Q: What chemical problem does this site on the small ribosomal subunit protein bS20, from candidate-phyla bacteria, pose for a nanobody?

A: It is a helical surface where alanines, a leucine, a valine and a phenylalanine lie beside lysines and an aspartate. A binder has to cover shallow, greasy ground while accommodating the nearby charges. Every structure and binding outcome here is computed, not measured.

Q: Here is the target: MPIIKSAIKRAKQNEVRRKQLLPYRTTMKTMIRRIVDLTKAGKQDEAAKHLAETFKAIDTAAKKNIIHPKNAARKKARVARLVANTQ

And the starting nanobody: QVQLVESGGGLVQAGDSLRLSCAASGRKRYTLYLGWFRQALGKEREFVAVIETVYGKTYYTDSVKGRFTISRDNAKNTVYLQMNSLKPEDTAVYYCARSLNYYAEILVSEGDYDYWGQGTQVTVSS

A model of the two together, with the target as the first chain:
């Protein structure tokens, strides 16, 4: 049986790409979690200071094909609603 | 909770300029979309301009394009409407309005805005 060197090379290239994209996925998740945590604590004014960079992290993840554009739109709507709501 | 306060209105001559300001005050001063609307005596309130605050995208109604400029000061959470080459037909009460919700499309309808200022009068005499 001939060894499938092309499959091994693709698996290695896929792992490199996954590692290259992980910071963008992690940044998006961290920014969203920060908004969620701040709004849960009733700190909507503080959360609002981070909204612009959270939007940009979500949009970057969409540009990198980490999430679908419609998923990005839903995430942005959610974080904006959290910041807008007061108790 | 949130209070929008317009300022800068007044009486001017045709061809003059005015700059309107809209400052958000109160506990929740964040603004994602800020728009200007106007209402002339005996008419319905109409869209004038909007700015989206994350990327700075702007849109204008056709009758003010090239004459009016909407801008914002991120540090002061304040938005401005620079009105140049004013005409008598620009006479109206100008309202600042904001939306906290994200929309994928331009916000030109009154129903898209959830907070409104009290308005400032702009009068342009011929």
């Amino acid at each position: 049986m001939p060894i499938i060197k092309s499959a091994i090379k693709r698996a290695k290239q896929n792992e490199v790409r996954r590692k290259q994209l992980l910071p963008y996925r992690t940044t998006m998740k961290t920014m969203i979690r920060r908004i969620v945590d701040l709004t849960k604590a009733g700190k909507q004014d503080e959360a609002a200071k981070h909204l612009a960079e959270t939007f940009k992290a979500i949009d970057t993840a969409a540009k990198k094909n980490i999430i679908h554009p419609k998923n990005a739109a839903r995430k942005k709507a959610r974080v904006a609603r959290l910041v807008a709501n007061t108790q | 909770q949130v209070q929008l306060v317009e300022s800068g209105g007044g009486l001017v001559q045709a061809g003059d300029s005015l700059r309107l300001s809209c400052a958000a005050s109160g506990r929740k001063r964040y603004t994602l979309y800020l728009g200007w609307f106007r209402q002339a005596l005996g008419k319905e309130r109409e869209f004038v301009a909007v700015i989206e605050t994350v990327y700075g995208k702007t849109y204008y109604t056709d009758s003010v394009k090239g004459r009016f400029t909407i801008s914002r000061d991120n540090a002061k959470n304040t938005v401005y409407l620079q009105m140049n080459s004013l005409k008598p037909e620009d006479t109206a009460v100008y309202y600042c309005a904001r939306s906290l919700n994200y929309y994928a499309e331009i916000l030109v309808s009154e129903g898209d805005y959830d907070y409104w200022g009290q308005g400032t009068q702009v009068t342009v005499s011929s």

How do they meet?

A: With each chain numbered sequentially, not by an antibody scheme, the binder uses Tyr30 and Leu32 in CDR1, Val54 and Tyr55 in CDR2, and Leu100 and Tyr102 in CDR3. This design is the first baseline, and all replacements are in the binder.

Q: Leu100 touches target Ala84. Tyr102 lies against target Phe55, Ala73, Lys76 and Ala77, hydrogen-bonding to the lysine. Tell me what leucine 100 to glutamate, with tyrosine 102 to valine, does to predicted affinity.

A: Lowers it, and no reliable pose emerges. Putting a charge beside an alanine and removing a broad ring could each hurt. The baseline stays.

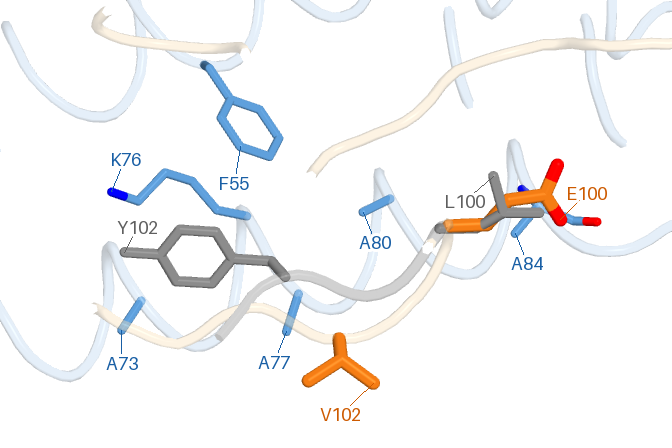
Glu100 and Val102, overlaid on the earlier pose, near target Phe55, Lys76 and Ala84, with old side chains gray, new ones orange and target residues blue. Here and below, any dashes link polar atoms that lie close in one sampled model; the discussion ignores those that don't recur across predictions.

Q: Leu32 touches target Phe55, and Val54 touches target Ala52 and Phe55. Would leucine 32 to phenylalanine, with valine 54 to isoleucine, bind weaker or stronger?

A: Stronger, the prediction says, and both carry forward. Phe32 meets target Leu51 and Ala80, while Ile54 adds Leu51 to the valine's partners. Larger nonpolar side chains probably fill this surface better, although Leu100 and Tyr102 give up their alanine contacts.

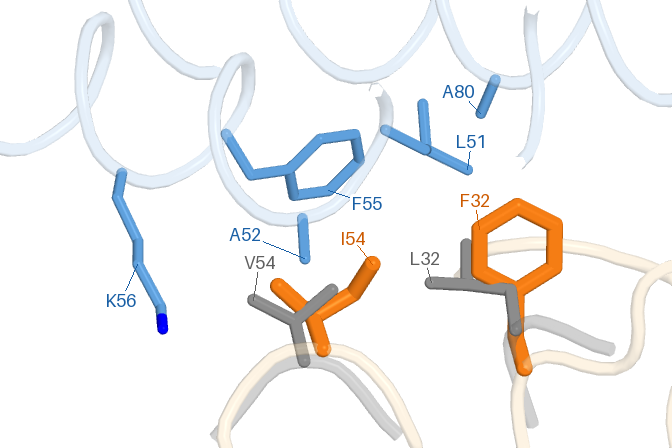
Phe32 and Ile54 with target Leu51, Ala52, Phe55 and Ala80.

Q: Tyr55 rests against target Lys56 and hydrogen-bonds to target Asp59. Is the effect of tyrosine 55 to histidine positive, negative or null?

A: Negative for predicted affinity, so Tyr55 stays. The candidate has no dependable placement. Histidine is shorter and more polar, and may offer too little nonpolar surface here.

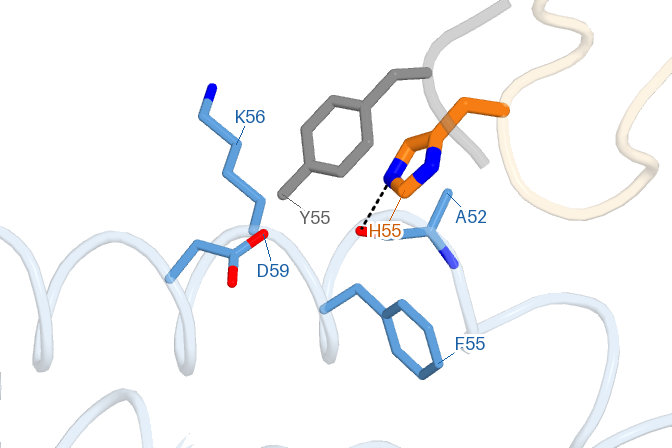
The His55 replacement with target Phe55, Lys56 and Asp59.

Q: Neither Glu52 in CDR2 nor Asn101 in CDR3 keeps contact with the target. Give a verdict on glutamate 52 to aspartate, with asparagine 101 to arginine.

A: Tighter, as modelled, and both join the baseline. Neither new residue engages the target, so any effect is presumably indirect. Tyr30 gains target Val83, Tyr55 trades target Lys56 for Phe55, and Ile54 loses target Ala52.

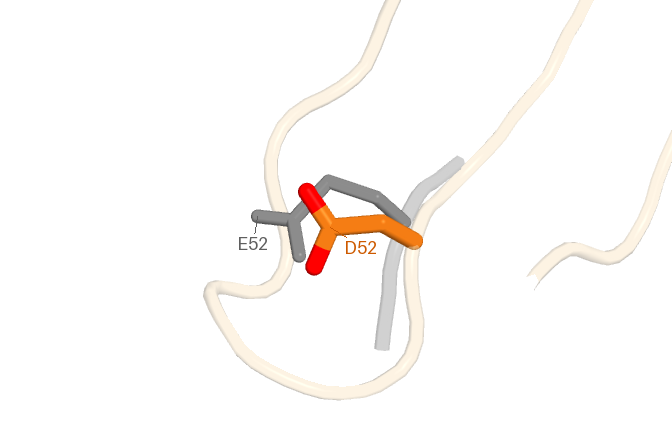
The Asp52 replacement, with no target residue close enough to draw.

Q: Leu107, in CDR3, also has no lasting target contact. Does leucine 107 to proline bind less well than the baseline?

A: No, it is predicted to bind better, and it is kept. Pro107 stays off the target too, while Ile54 regains target Ala52 and binder Arg27 loses a hydrogen bond to target Thr86. Proline restricts the backbone and might steady the loop, but the contacts offer no clear explanation.

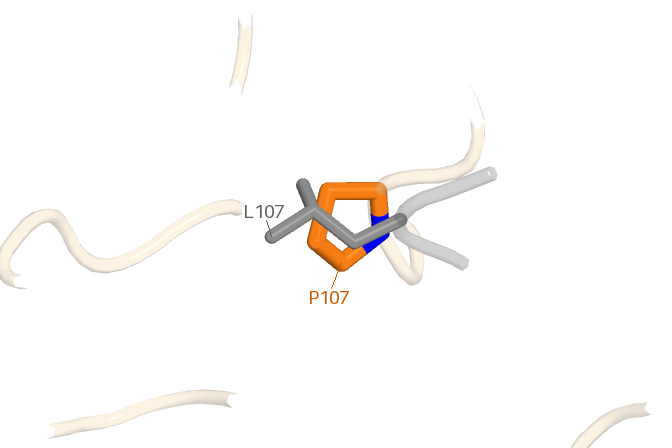
The Pro107 replacement, with no target residue within drawing range.

Q: Tyr33, in CDR1, and Arg101 both lack a stable target partner. Would tyrosine 33 to glycine, with arginine 101 to asparagine, compromise the hold?

A: Yes, the computed hold weakens, so neither is adopted. Asn101 grazes target Thr86 and binder Arg29 hydrogen-bonds to target Ala84's backbone, but Ile54 loses target Ala52 and Tyr102 loses target Lys76. Glycine may loosen the loop that presents Phe32.

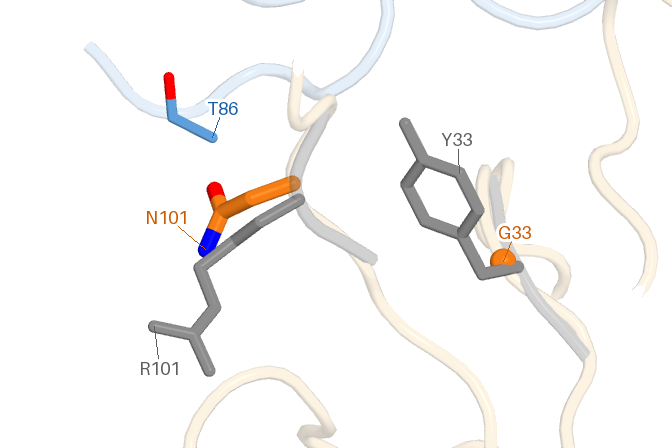
Gly33 and Asn101 with target Thr86.

Q: Like Arg101, Glu105 in CDR3 makes no regular contact. Tell me what arginine 101 to asparagine, with glutamate 105 to arginine, does to affinity.

A: Leaves it about unchanged in the prediction, and the baseline stands. Neither new residue engages the target. This hints that Gly33 was the costlier part of the previous candidate, unless Arg105 is compensating here.

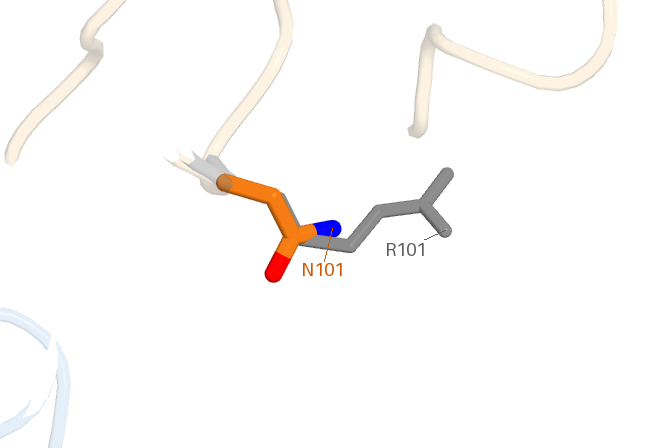
The Asn101 replacement, with no target residue near enough to show.

Q: Phe32 now covers target Ala80 and Ala84, and Tyr102 covers target Phe55, Lys76, Ala77 and Ala80. Would phenylalanine 32 to leucine, with tyrosine 102 to glutamine, bind weaker or stronger?

A: Much weaker, by prediction, with no trustworthy pose, so both rings stay. Alanines leave helix surface open for flat rings to cover, and removing both rings probably sacrifices much of that coverage.

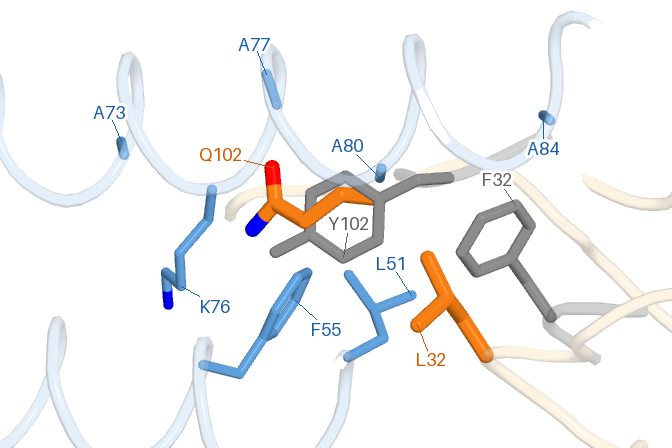
Leu32 and Gln102 with target Phe55, Lys76, Ala77, Ala80 and Ala84.

Q: Tyr30 touches target Ala48, Leu51 and Val83, while Phe32 lies over the alanine pair. Is the effect of tyrosine 30 to valine, with phenylalanine 32 to valine, positive, negative or null?

A: Strongly negative for modelled binding, and both are dropped. Val30 loses target Leu51, and Val32 only brushes target Ala80. Contacts shift in the other loops, with some gains, but valine seems too short to replace these rings despite being nonpolar.

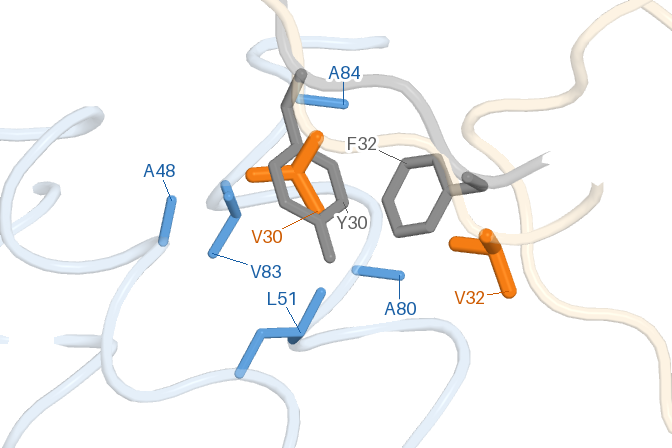
Val30 and Val32 with target Ala48, Leu51, Ala80 and Val83.

Q: Phe32 sits on target Ala80 and Ala84, and Tyr55 touches target Phe55 and hydrogen-bonds to Asp59. What is the verdict on phenylalanine 32 to tyrosine, with tyrosine 55 to glutamate?

A: Far looser, as computed, so the baseline holds. Tyr32 keeps both alanines and adds a hydrogen bond to target Ala80's backbone. Glu55 still touches target Phe55 but brings a negative charge close to Asp59. Repulsion is the likelier culprit, though Tyr32 is not tested alone.

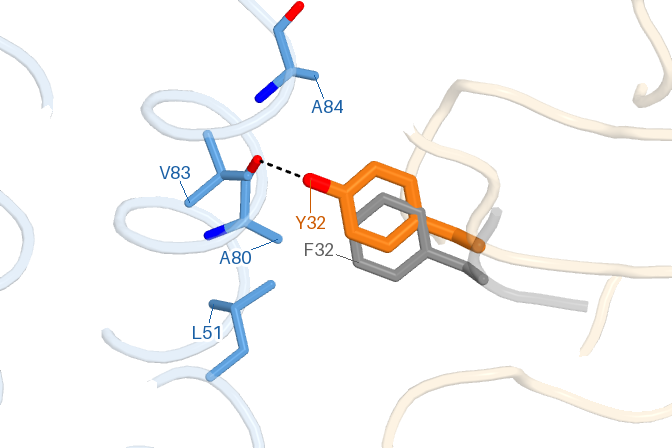
The Tyr32 replacement with target Leu51, Ala80, Val83 and Ala84.

Q: Tyr30 covers the target's Leu51 patch, and Tyr102 the stretch from Phe55 to Ala80. Does tyrosine 30 to arginine, with tyrosine 102 to lysine, bind less well?

A: Yes, far less well in the prediction, and both tyrosines remain. No convincing pose is found. Flexible, charged side chains probably suit these greasy patches poorly, and Lys102 could also repel target Lys76.

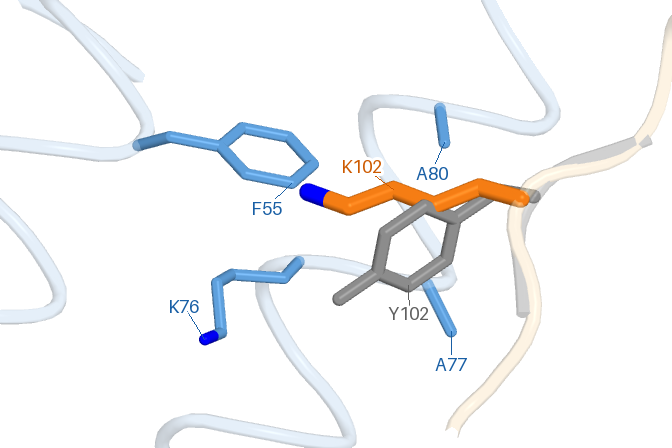
Lys102, overlaid on the earlier pose, with target Phe55, Lys76, Ala77 and Ala80.

Q: Ile54 touches target Leu51, Ala52 and Phe55, while Gly111 in CDR3 has no consistent contact. Would isoleucine 54 to valine, with glycine 111 to serine, compromise the hold?

A: Yes, the predicted hold suffers badly, and neither is kept. Val54, one carbon smaller, no longer reaches target Leu51. That may matter, but Ser111, though off the target, could also disturb its loop.

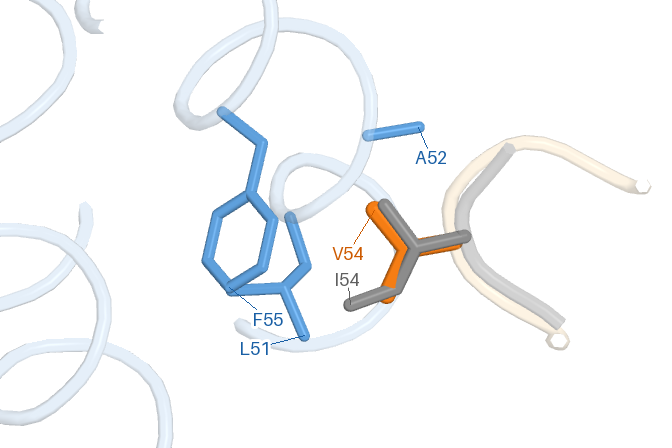
The Val54 replacement with target Leu51, Ala52 and Phe55.

Q: Tyr30 meets target Ala48, Leu51 and Val83, and Leu100 just skims target Ala84. Tell me what tyrosine 30 to histidine, with leucine 100 to arginine, does to affinity.

A: Lowers it sharply in the model, so the baseline is unchanged. His30 keeps the same partners, Arg100 hydrogen-bonds to target Ala84's backbone, and binder Arg29 bonds to target Thr86, while Ile54 loses target Ala52. Those contacts hardly explain the drop; perhaps burying more polar groups costs more than the bonds repay.

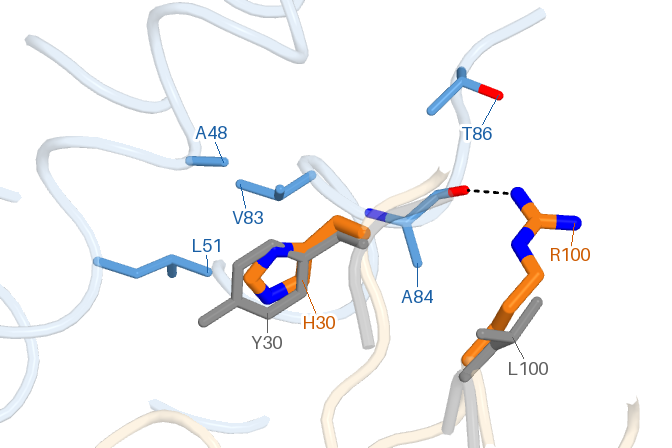
His30 and Arg100 with target Ala48, Leu51, Val83, Ala84 and Thr86.

Q: Phe32 covers target Ala80 and Ala84, and Ile54 spans target Leu51, Ala52 and Phe55. Would phenylalanine 32 to leucine, with isoleucine 54 to leucine, bind weaker or stronger?

A: Much weaker is the prediction, and both are discarded. Leu54 keeps isoleucine's partners, but Leu32 only grazes target Leu51 and Ala80. Tyr55 loses its target contacts and Tyr102 loses target Ala80, despite new hydrogen bonds from binder Arg29 and Tyr102. Shape seems to matter as well as greasiness.

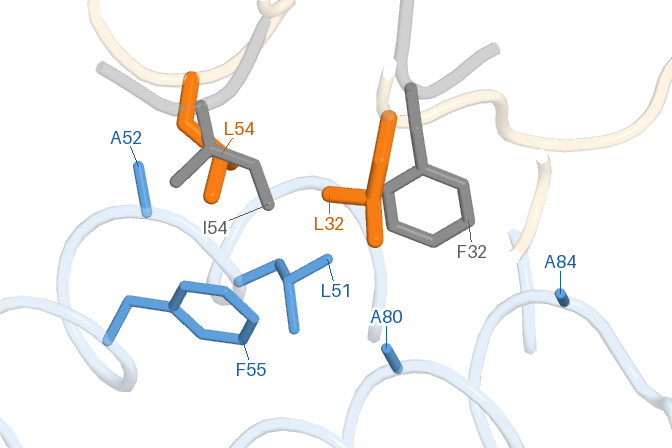
Leu32 and Leu54 with target Leu51, Ala52, Phe55, Ala80 and Ala84.

Q: With those same baseline contacts, is the effect of phenylalanine 32 to serine, with isoleucine 54 to threonine, positive, negative or null?

A: Strongly negative for expected affinity, with no credible pose, so the baseline stays. Small hydroxyl-bearing side chains would probably leave the nonpolar patch underfilled and be costly to strip of water.

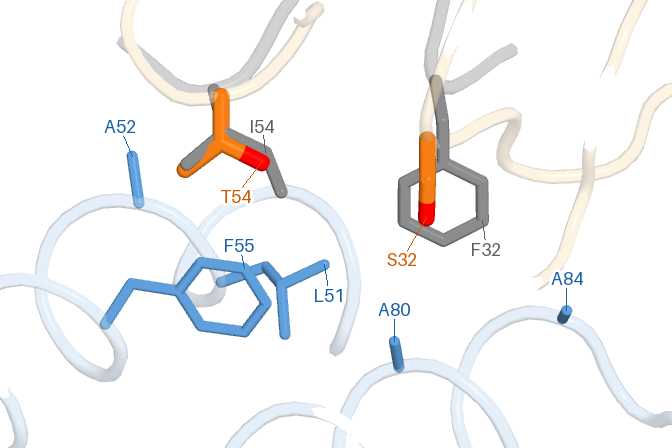
Ser32 and Thr54 with target Leu51, Phe55, Ala80 and Ala84.

Q: Tyr55 touches target Phe55 and hydrogen-bonds to Asp59, while Leu100 skims target Ala84. Give a verdict on tyrosine 55 to leucine, with leucine 100 to valine.

A: Tighter, by prediction, and both enter the baseline. Leu55 gives up the hydrogen bond and nestles against target Ala52, Phe55 and Lys56. Ile54 loses target Ala52, and Val100 makes no lasting contact. Nonpolar fit at binder position 55 may outweigh the bond, which would agree with the histidine and glutamate candidates, but Val100 could contribute.

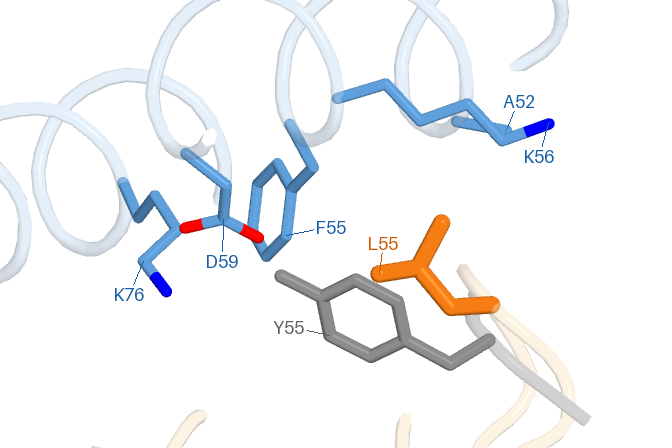
The Leu55 replacement with target Ala52, Phe55, Lys56 and Asp59.

Q: Ile54 now touches target Leu51 and Phe55, and Leu55 touches target Ala52, Phe55 and Lys56. Does isoleucine 54 to valine, with leucine 55 to tyrosine, bind less well?

A: Yes, much less well as modelled, so neither is taken. Tyr55 hydrogen-bonds to target Asp59 and the backbone of Phe55. Val54 trades target Leu51 for Ala52, and Phe32 trades target Ala84 for Leu51. Added hydrogen bonds again appear unable to make up for altered packing.

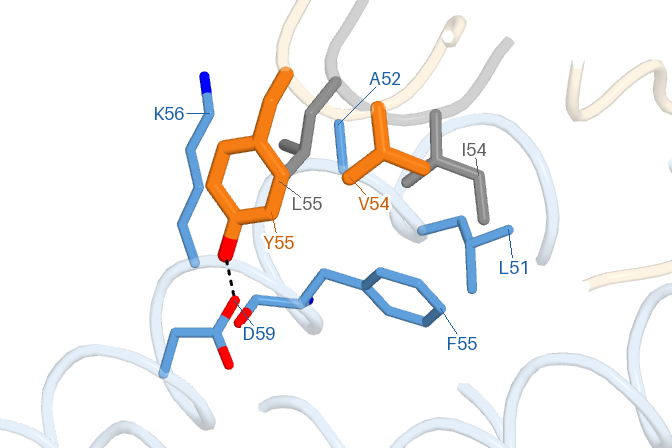
Val54 and Tyr55 with target Leu51, Ala52, Phe55 and Asp59.

Q: Arg29 in CDR1 and Gly56 in CDR2 have no persistent target contacts. Would arginine 29 to glycine, with glycine 56 to aspartate, compromise the hold?

A: Yes, it is expected to weaken, and the baseline remains. Neither new residue engages the target, so contacts do not explain this. Adding or removing glycine could change how either loop bends.

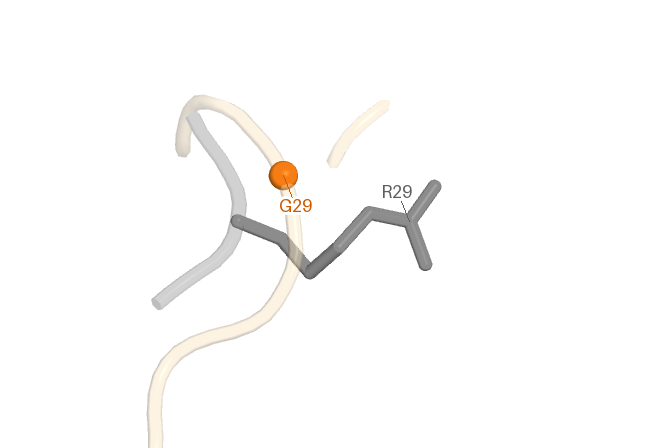
The Gly29 replacement, with no target residue close enough to draw.

Q: Ile54 lies against target Leu51 and Phe55, and Gly56 has no partner. Tell me what isoleucine 54 to valine, with glycine 56 to aspartate, does to affinity.

A: Lowers the predicted affinity, so both are set aside. Val54 keeps the same partners and Asp56 gains none, leaving the cause unclear. Each replacement also appears in another weaker candidate, but never alone.

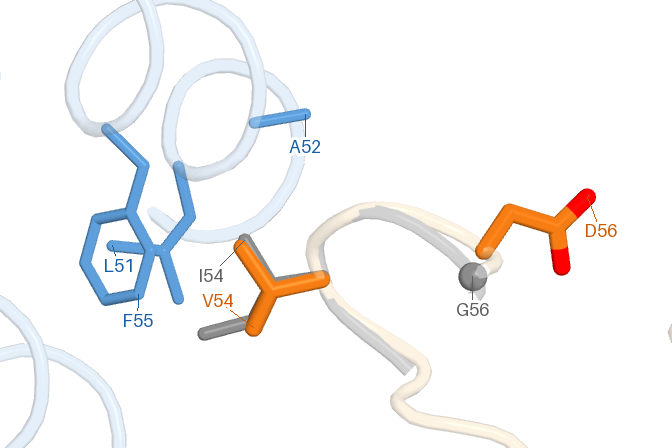
Val54 and Asp56 with target Leu51, Ala52 and Phe55.

Q: Which design is best overall?

A: The current baseline, carrying Phe32, Asp52, Ile54, Leu55, Val100, Arg101 and Pro107. It is predicted to bind far better than the start, with moderate confidence in its modelled interface.

Its sequence is: QVQLVESGGGLVQAGDSLRLSCAASGRKRYTFYLGWFRQALGKEREFVAVIDTILGKTYYTDSVKGRFTISRDNAKNTVYLQMNSLKPEDTAVYYCARSVRYYAEIPVSEGDYDYWGQGTQVTVSS

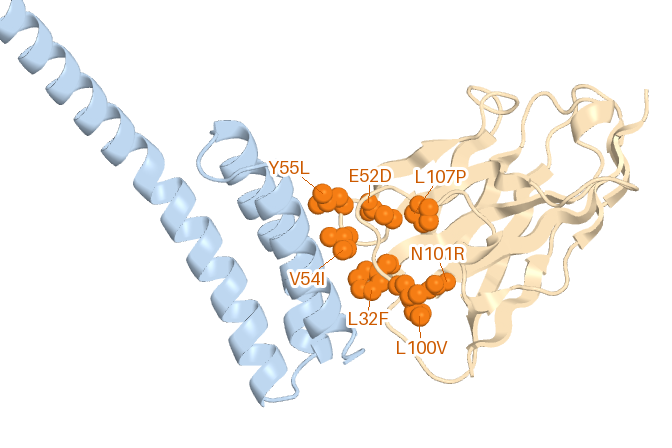
The whole final complex, with the target pale blue, the binder pale orange and side chains that differ from the start as orange spheres.

Q: What does this target want from a binder?

A: The predictions favor broad nonpolar coverage, with three aromatic rings: Tyr30 on target Ala48, Leu51 and Val83; Phe32 on target Ala80 and Ala84; and Tyr102 across target Phe55, Lys76, Ala77 and Ala80. They favor branched aliphatic side chains in CDR2, with Ile54 against target Leu51 and Phe55, and Leu55 against target Ala52, Phe55 and Lys56. Away from the interface, they favor Pro107.

Most replacements come in pairs, so individual credit is uncertain. Still, the predictions argue against shrinking the rings, putting small polar or charged side chains on the greasy patch, placing an acid near target Asp59, or trading close packing for extra hydrogen bonds.